An isoleucine in a surface loop, where side chains from neighbouring binder strands converge, is the landmark of this site. It belongs to the target, a gamma-butyrobetaine hydroxylase-like N-terminal domain-containing protein from Alteromonadales. The site combines such nonpolar residues with lysines, arginines and a few acidic groups, and the 63-residue minibinder meets it with four strands. All structures and outcomes described here come from a structural model, so they are plausible predictions that no experiment has checked.

Target sequence: MALTMISITDAQLHCDSSLVKVCFDDNSNHFISFELLRIYSPMACKVPDGHQQPRLVTDKAFVRVDKMTHLPKGGLTITFDDGHFSGIFEPHYLLKLCQEQDSLWCDYLARFKAAQQWRNNTISAQVLY

Starting binder sequence: MTAEELIELVKEKYKEYKIKEFKVDYTDGFLSILLENENDDYVSVQFELLPDGRIDMYEQEFN

This is the structural model for those sequences.
């Protein structure tokens, strides 16, 4: 088994663009949005008991970061201005988010559209008279 | 259970850790706790109140 030894070497808030710049010890640099981090934070991704998927996160297009902490062993925690504590972004997980962010966006938008379509169909059926 | 009771439960389970911070989570749960020990190991704990009154506990270790 190959061991992947990746660490976060730096993380910078770019509040004007609502992005975090994340630097890894392989010399790669990535930009990732506050919104995507909020949607895919470890604590946002837990699956509630009796469910098949995490709760859909919505309305976070303008979320801001109140606090970002770089842990000694390379983890990252974020507290968002909506009160959400992220849990710990482990380096491999954060790198995955950075590398796969386009497909993760597509996955999220598909979930959002499916939930909105179901809601619209239900509301339409209730309001027609 | 109260938040104080949950905090004491976490302290009992993670005796060799100290609470670095905790907060009420207004979006995805109701109590989040971050713990650290002298080796810079971390545990993140979140409690969530379910609609049926049960409390789920989620734990994440980072060593």
């Amino acid at each position: 088994m190959a061991l992947t030894m990746i660490s976060i070497t730096d993380a910078q808030l770019h509040c004007d663009s609502s992005l975090v710049k994340v630097c890894f010890d392989d010399n790669s640099n990535h930009f990732i949005s506050f919104e995507l981090l909020r949607i895919y934070s470890p604590m946002a991704c837990k699956v509630p008991d009796g469910h098949q998927q995490p709760r859909l996160v919505t309305d976070k297009a303008f979320v801001r970061v109140d606090k970002m902490t770089h842990l000694p062993k390379g983890g990252l925690t974020i507290t968002f201005d909506d009160g959400h504590f992220s849990g710990i972004f482990e380096p491999h997980y954060l790198l995955k988010l950075c590398q796969e962010q386009d497909s993760l966006w597509c996955d999220y938008l598909a979930r959002f559209k499916a939930a909105q379509q179901w809601r619209n169909n239900t509301i339409s059926a209730q309001v027609l008279y | 259970m109260t938040a104080e009771e949950l905090i004491e439960l976490v302290k009992e389970k993670y005796k060799e850790y100290k609470i670095k911070e905790f907060k009420v989570d207004y979006t995805d749960g109701f109590l989040s706790i971050l713990l650290e020990n002298e080796n810079d190991d971390y545990v993140s704990v979140q409690f969530e109140l379910l609609p049926d009154g049960r409390i789920d506990m989620y734990e994440q270790e980072f060593n």

Each variant mutates the binder and is compared with the baseline, the best design up to that point.

## Variant 1: Leu34Phe

Leu34Phe, in strand 2, makes predicted binding much weaker. The leucine rests against the target's landmark Ile88, and the phenylalanine keeps that contact while also reaching the target's Leu71, Thr77 and Phe85. Touching more of the target does not help here, perhaps because the rigid ring crowds a space that suits leucine. Leu34 stays.

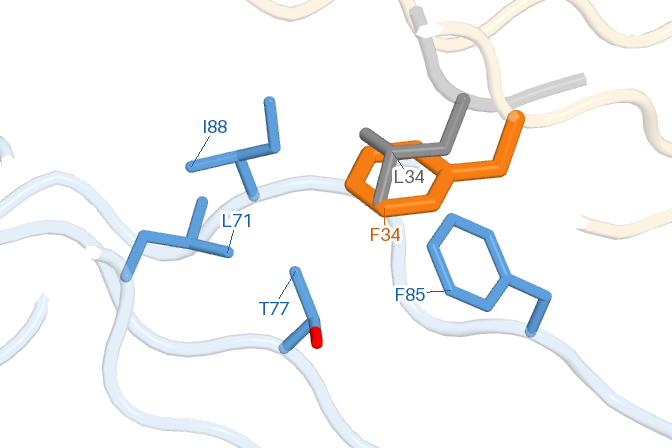
Leu34Phe, with the old side chain in gray, the new one in orange and the target's Leu71, Thr77, Phe85 and Ile88 in blue. Only one of the repeated predictions is pictured each time, with dashes for its possible hydrogen bonds; the text counts only contacts that most of the models share.

## Variant 2: Phe30Glu

Phe30Glu, also in strand 2, is predicted to be tolerated, with binding essentially unchanged. Neither side chain holds a lasting contact with the target, which probably explains why exchanging a ring for a charge matters so little. The mutation is not kept.

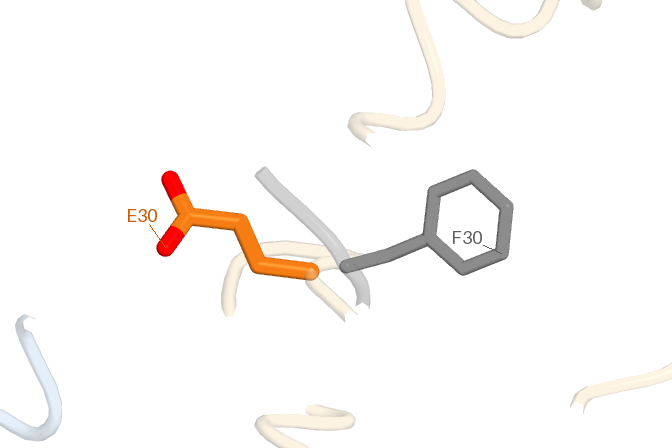
Phe30Glu, with no target residue near enough to be drawn.

## Variant 3: Phe62Gln

Predicted binding is far weaker with Phe62Gln, in strand 4. The ring lies among the target's Leu71, Lys73, Gly74, Gly75, Ile88, Glu90 and Pro91, whereas glutamine reaches only Lys73 and Ile88. Glycines leave the backbone open to a broad, flat side chain, and a flexible amide likely covers that surface poorly. Phe62 is retained.

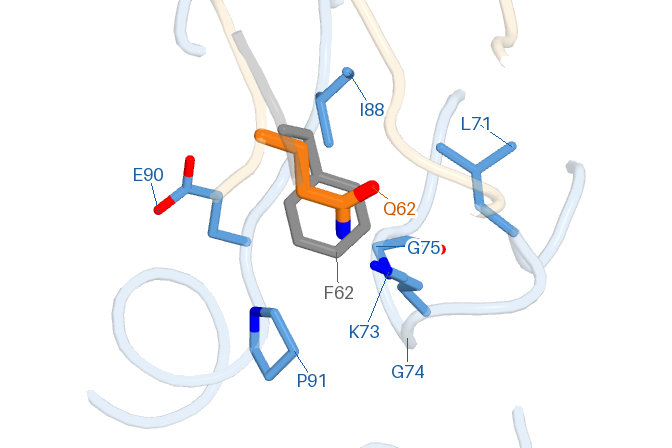
Phe62Gln among the target's Leu71, Lys73, Gly74, Gly75, Ile88, Glu90 and Pro91.

## Variant 4: Gln46Leu

Gln46Leu, in strand 3, is predicted to be advantageous. Glutamine touches the target's Met43 and hydrogen-bonds to its Lys46, while leucine gives up the bond and lies against both residues. A compact nonpolar side chain seems the better partner for methionine.

Elsewhere, the binder's Tyr58 gains contact with the target's Pro48, while its Lys23, Ser32 and Phe62 lose the target's Thr79, Phe85 and Pro91, respectively. This variant becomes the baseline.

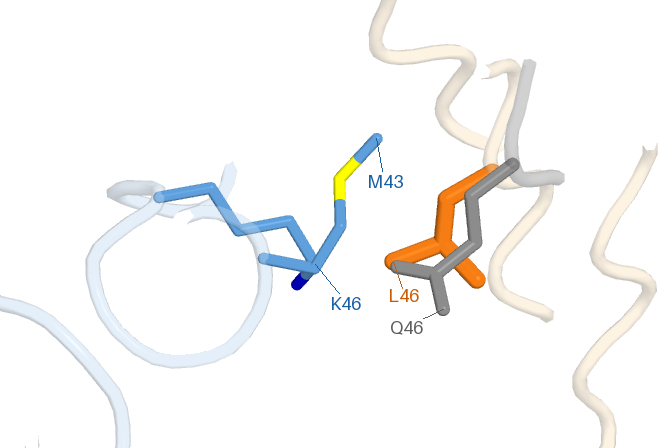
Gln46Leu beside the target's Met43 and Lys46.

## Variant 5: Gln60Met

With Gln60Met, in strand 4, predicted binding weakens sharply. Glutamine both touches the target's Ile88 and hydrogen-bonds to its backbone. Methionine spreads over the target's Pro42, Met43, Gly87 and Ile88 but loses the bond. The wider contact apparently cannot compensate for leaving a backbone group without its partner, so Gln60 remains.

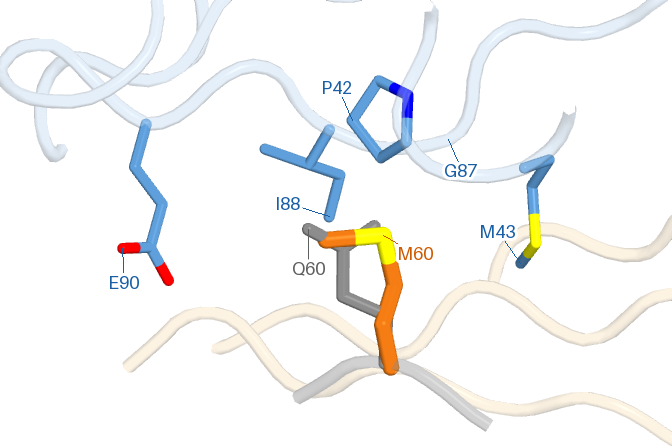
Gln60Met with the target's Pro42, Met43, Gly87, Ile88 and Glu90.

## Variant 6: Asp25Asn

Asp25Asn, in strand 1, gives stronger predicted binding. The aspartate has no persistent partner, but asparagine hydrogen-bonds to the backbone of the target's Asp82. An amide of nearly the same size can donate a hydrogen bond and brings no negative charge toward this acidic residue, either of which could explain the gain.

The binder's Glu21 and Lys23 also pick up the target's Phe85, and its Asp28 forms a salt bridge with the target's Lys60. Meanwhile, the binder's Tyr42 leaves the target's Pro72, and its Leu46 and Glu48 leave the target's Lys46. Asn25 joins Leu46 in the baseline.

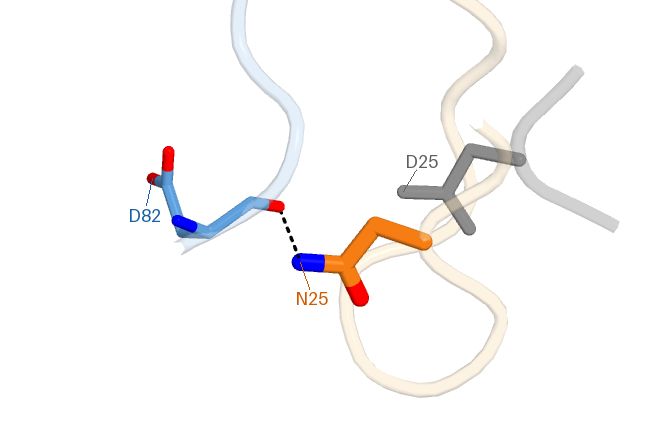
Asp25Asn next to the target's Asp82.

## Variant 7: Phe30Glu

Made on the updated baseline, Phe30Glu leaves predicted binding about the same. The phenylalanine now lies along the target's Asp82, Gly83 and His84, while glutamate only grazes His84. Those ring contacts may contribute little, or shifts elsewhere may offset their loss, such as the binder's Asn25 reaching the target's Gly83. The baseline keeps Phe30.

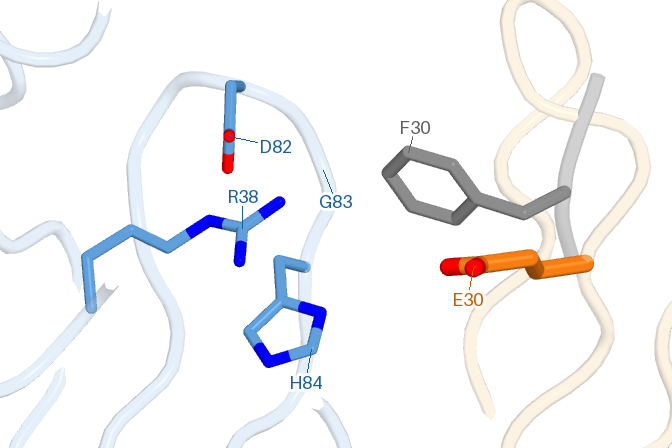
Phe30Glu near the target's Arg38, Asp82, Gly83 and His84.

## Variant 8: Tyr42His

Tyr42His, in strand 3, is predicted to be severely damaging. Both rings touch the target's Leu71, so the direct contacts do not explain the drop. The smaller, more polar histidine may cover leucine less well, and the binder also loses contacts elsewhere with the target's Phe85 and Lys60, although it gains others. Tyr42 stays.

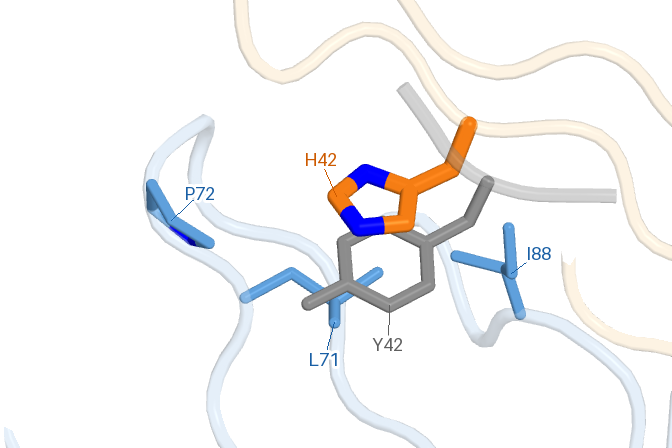
Tyr42His with the target's Leu71, Pro72 and Ile88.

## Variant 9: Asp56Glu

Predicted binding is stronger with Asp56Glu, in strand 4. The aspartate touches the target's Pro48 and hydrogen-bonds to the backbone of its Asp49, but sits close to that residue's negative charge. Glutamate keeps both useful interactions and rests against Asp49 without the close approach of like charges. Its extra methylene probably lets the carboxylate reach the backbone with less repulsion. Glu56 is carried forward with Asn25 and Leu46.

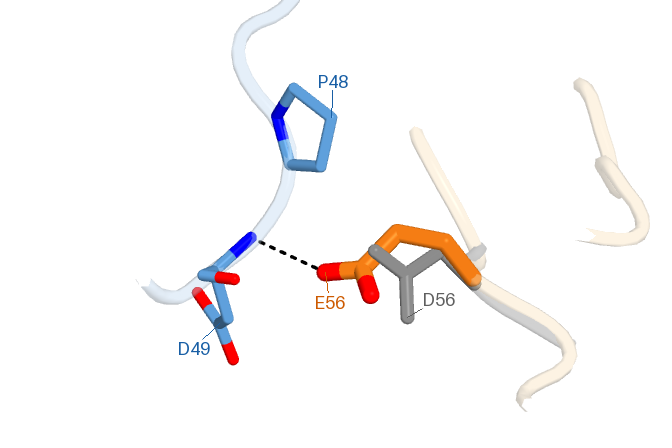
Asp56Glu beside the target's Pro48 and Asp49.

## Variant 10: Glu56Ala

Glu56Ala, at the same position, greatly weakens predicted binding. Alanine loses the contacts with the target's Pro48 and Asp49, including the backbone hydrogen bond. The binder shifts on the target, and its Asn25 no longer bonds to the target's Asp82. Removing the negative charge is evidently not enough: this position seems to need reach and a hydrogen-bonding tip. Glu56 is retained.

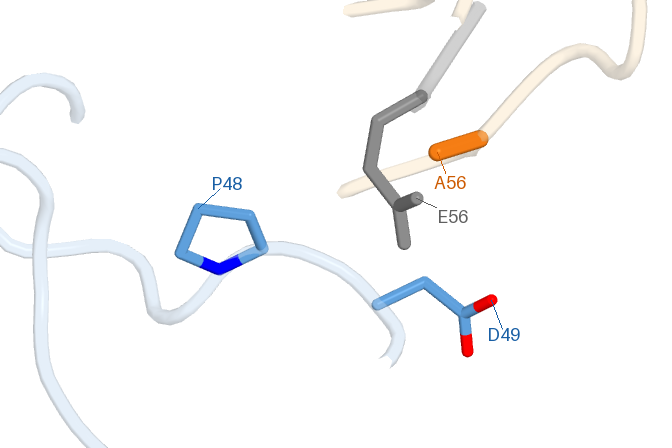
Glu56Ala with the target's Pro48 and Asp49.

## Variant 11: Glu48Thr

Glu48Thr, in strand 3, is predicted to be highly damaging. Glutamate lies against the target's Arg55 and forms a salt bridge with it, whereas the short, neutral threonine engages nothing consistently. Losing that charge pair is the likeliest cause, though contacts from the binder's strand 1 to the target's Asp82 and Phe85 also disappear. The baseline is unchanged.

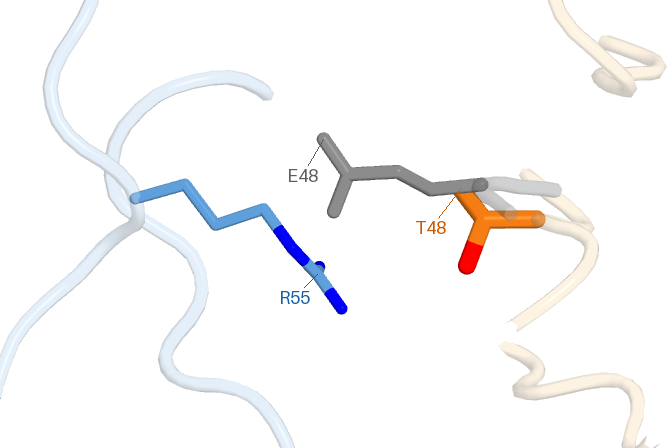
Glu48Thr near the target's Arg55.

## Variant 12: Glu21Ile

Predicted binding is weaker with Glu21Ile, in strand 1. Glutamate pairs with the charge of the target's Lys67 and touches its Phe85, and isoleucine maintains neither interaction. A branched hydrocarbon cannot replace the salt bridge and apparently is not placed to use the nearby ring. Glu21 stays.

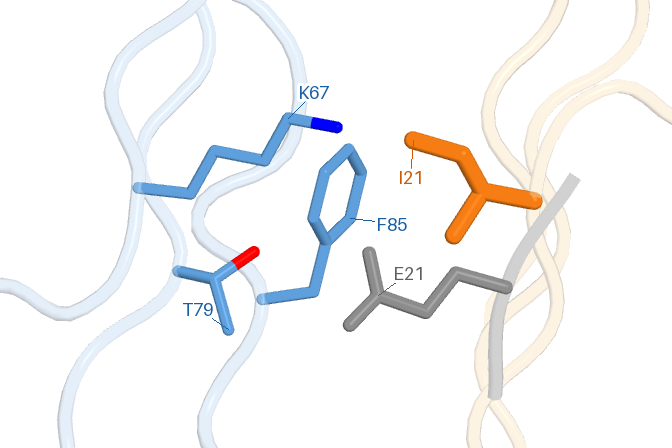
Glu21Ile with the target's Lys67, Thr79 and Phe85.

## Variant 13: Leu49Met

Leu49Met, in strand 3, makes no appreciable difference to predicted binding. Either side chain merely brushes the target's Arg55, which suggests a peripheral position where similar nonpolar residues are interchangeable. The mutation is not adopted.

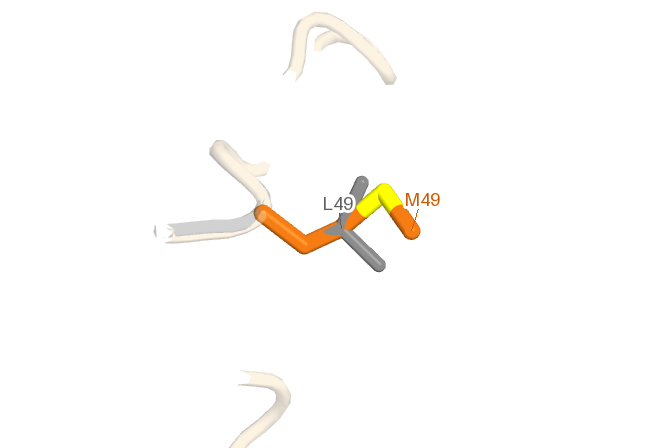
Leu49Met, with no target residue within drawing range.

## Variant 14: Leu46Phe

Leu46Phe, in strand 3, leads to much weaker predicted binding. Both side chains meet the target's Met43, so that contact alone does not account for the result. The binder's Glu21 and Lys23 lose the target's Phe85, and its Asp28 loses the target's Lys60, while new contacts form at the target's Pro72, Gly74 and Ile88. Since leucine also outperforms glutamine, the position probably suits a nonpolar residue of moderate size. Leu46 remains.

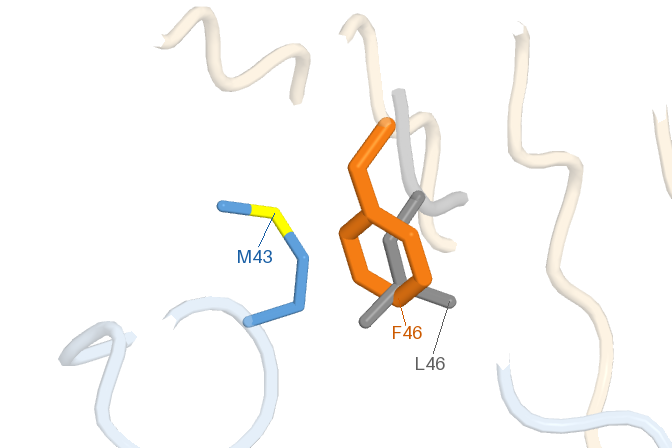
Leu46Phe against the target's Met43.

## Variant 15: Lys23Thr

Lys23Thr, in strand 1, is predicted to do substantial damage. Lysine stretches along the target's Gly83 and Phe85, while threonine scarcely reaches Gly83. The lysine makes no salt bridge with the target, so its value likely lies in the long hydrocarbon portion of its side chain. Lys23 is kept.

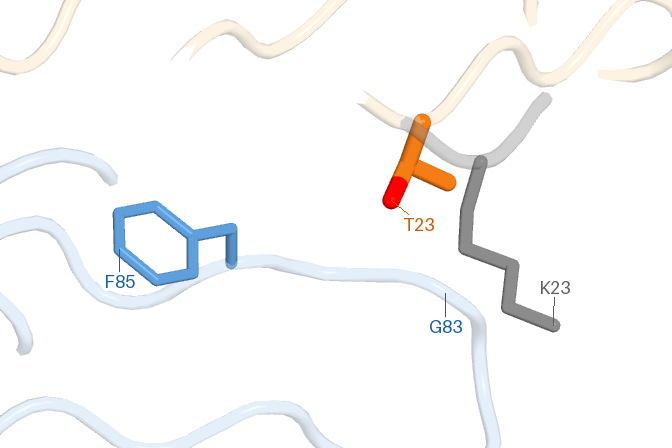
Lys23Thr beside the target's Gly83 and Phe85.

## Variant 16: Tyr42His

With Glu56 now in the baseline, Tyr42His again makes predicted binding far weaker. Contact with the target's Leu71 survives as before, leaving the cause uncertain. In both backgrounds the binder's Asp28 loses its salt bridge to the target's Lys60, while the other shifts differ. The repeated result supports a preference for tyrosine, which stays.

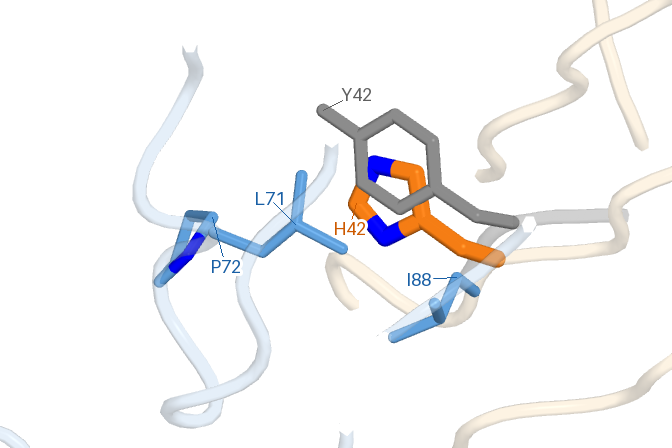
Tyr42His alongside the target's Leu71, Pro72 and Ile88.

## The final design

The best design is variant 9, which carries Asp25Asn + Gln46Leu + Asp56Glu. Its predicted binding is much stronger than that of the starting binder, and its interface is modelled with confidence.

Final binder sequence: MTAEELIELVKEKYKEYKIKEFKVNYTDGFLSILLENENDDYVSVLFELLPDGRIEMYEQEFN

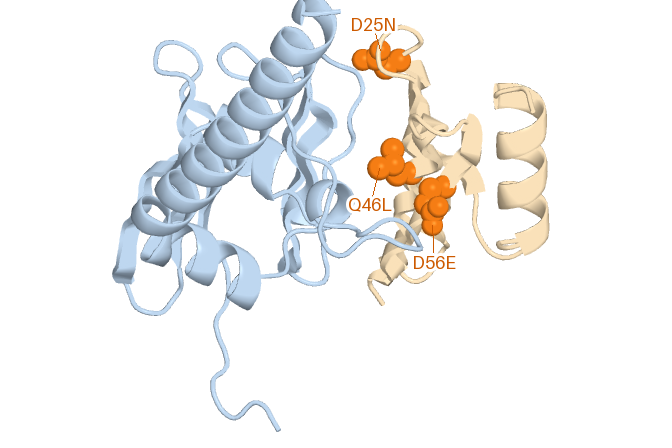
The whole final complex, with the target in pale blue, the binder in pale orange and the side chains of Asp25Asn + Gln46Leu + Asp56Glu as orange spheres.

## What this target wants

Over the nonpolar surface, the predictions favor side chains of closely matched size. The binder's Phe62 covers the target's Leu71, Gly75 and Ile88, and its Tyr42 also meets Leu71. Leucines at binder positions 34 and 46 suit the target's Phe85 and Met43, respectively, and the binder's long Lys23 reaches the target's Gly83 and Phe85.

Polar side chains are favored where they find the target's backbone or an opposite charge. The binder's Gln60, Asn25 and Glu56 bond to the target's backbone at Ile88, Asp82 and Asp49, while its Glu48 and Glu21 pair with the target's Arg55 and Lys67. Binder positions 30 and 49 tolerate the replacements tried, without benefit.

The predictions argue against phenylalanine at binder positions 34 and 46, histidine at 42, glutamine at 46 and 62, and aspartate at 25 and 56. They also disfavor shortening residues 23, 48 or 56, and trading the polar interactions of Gln60 or Glu21 for nonpolar side chains.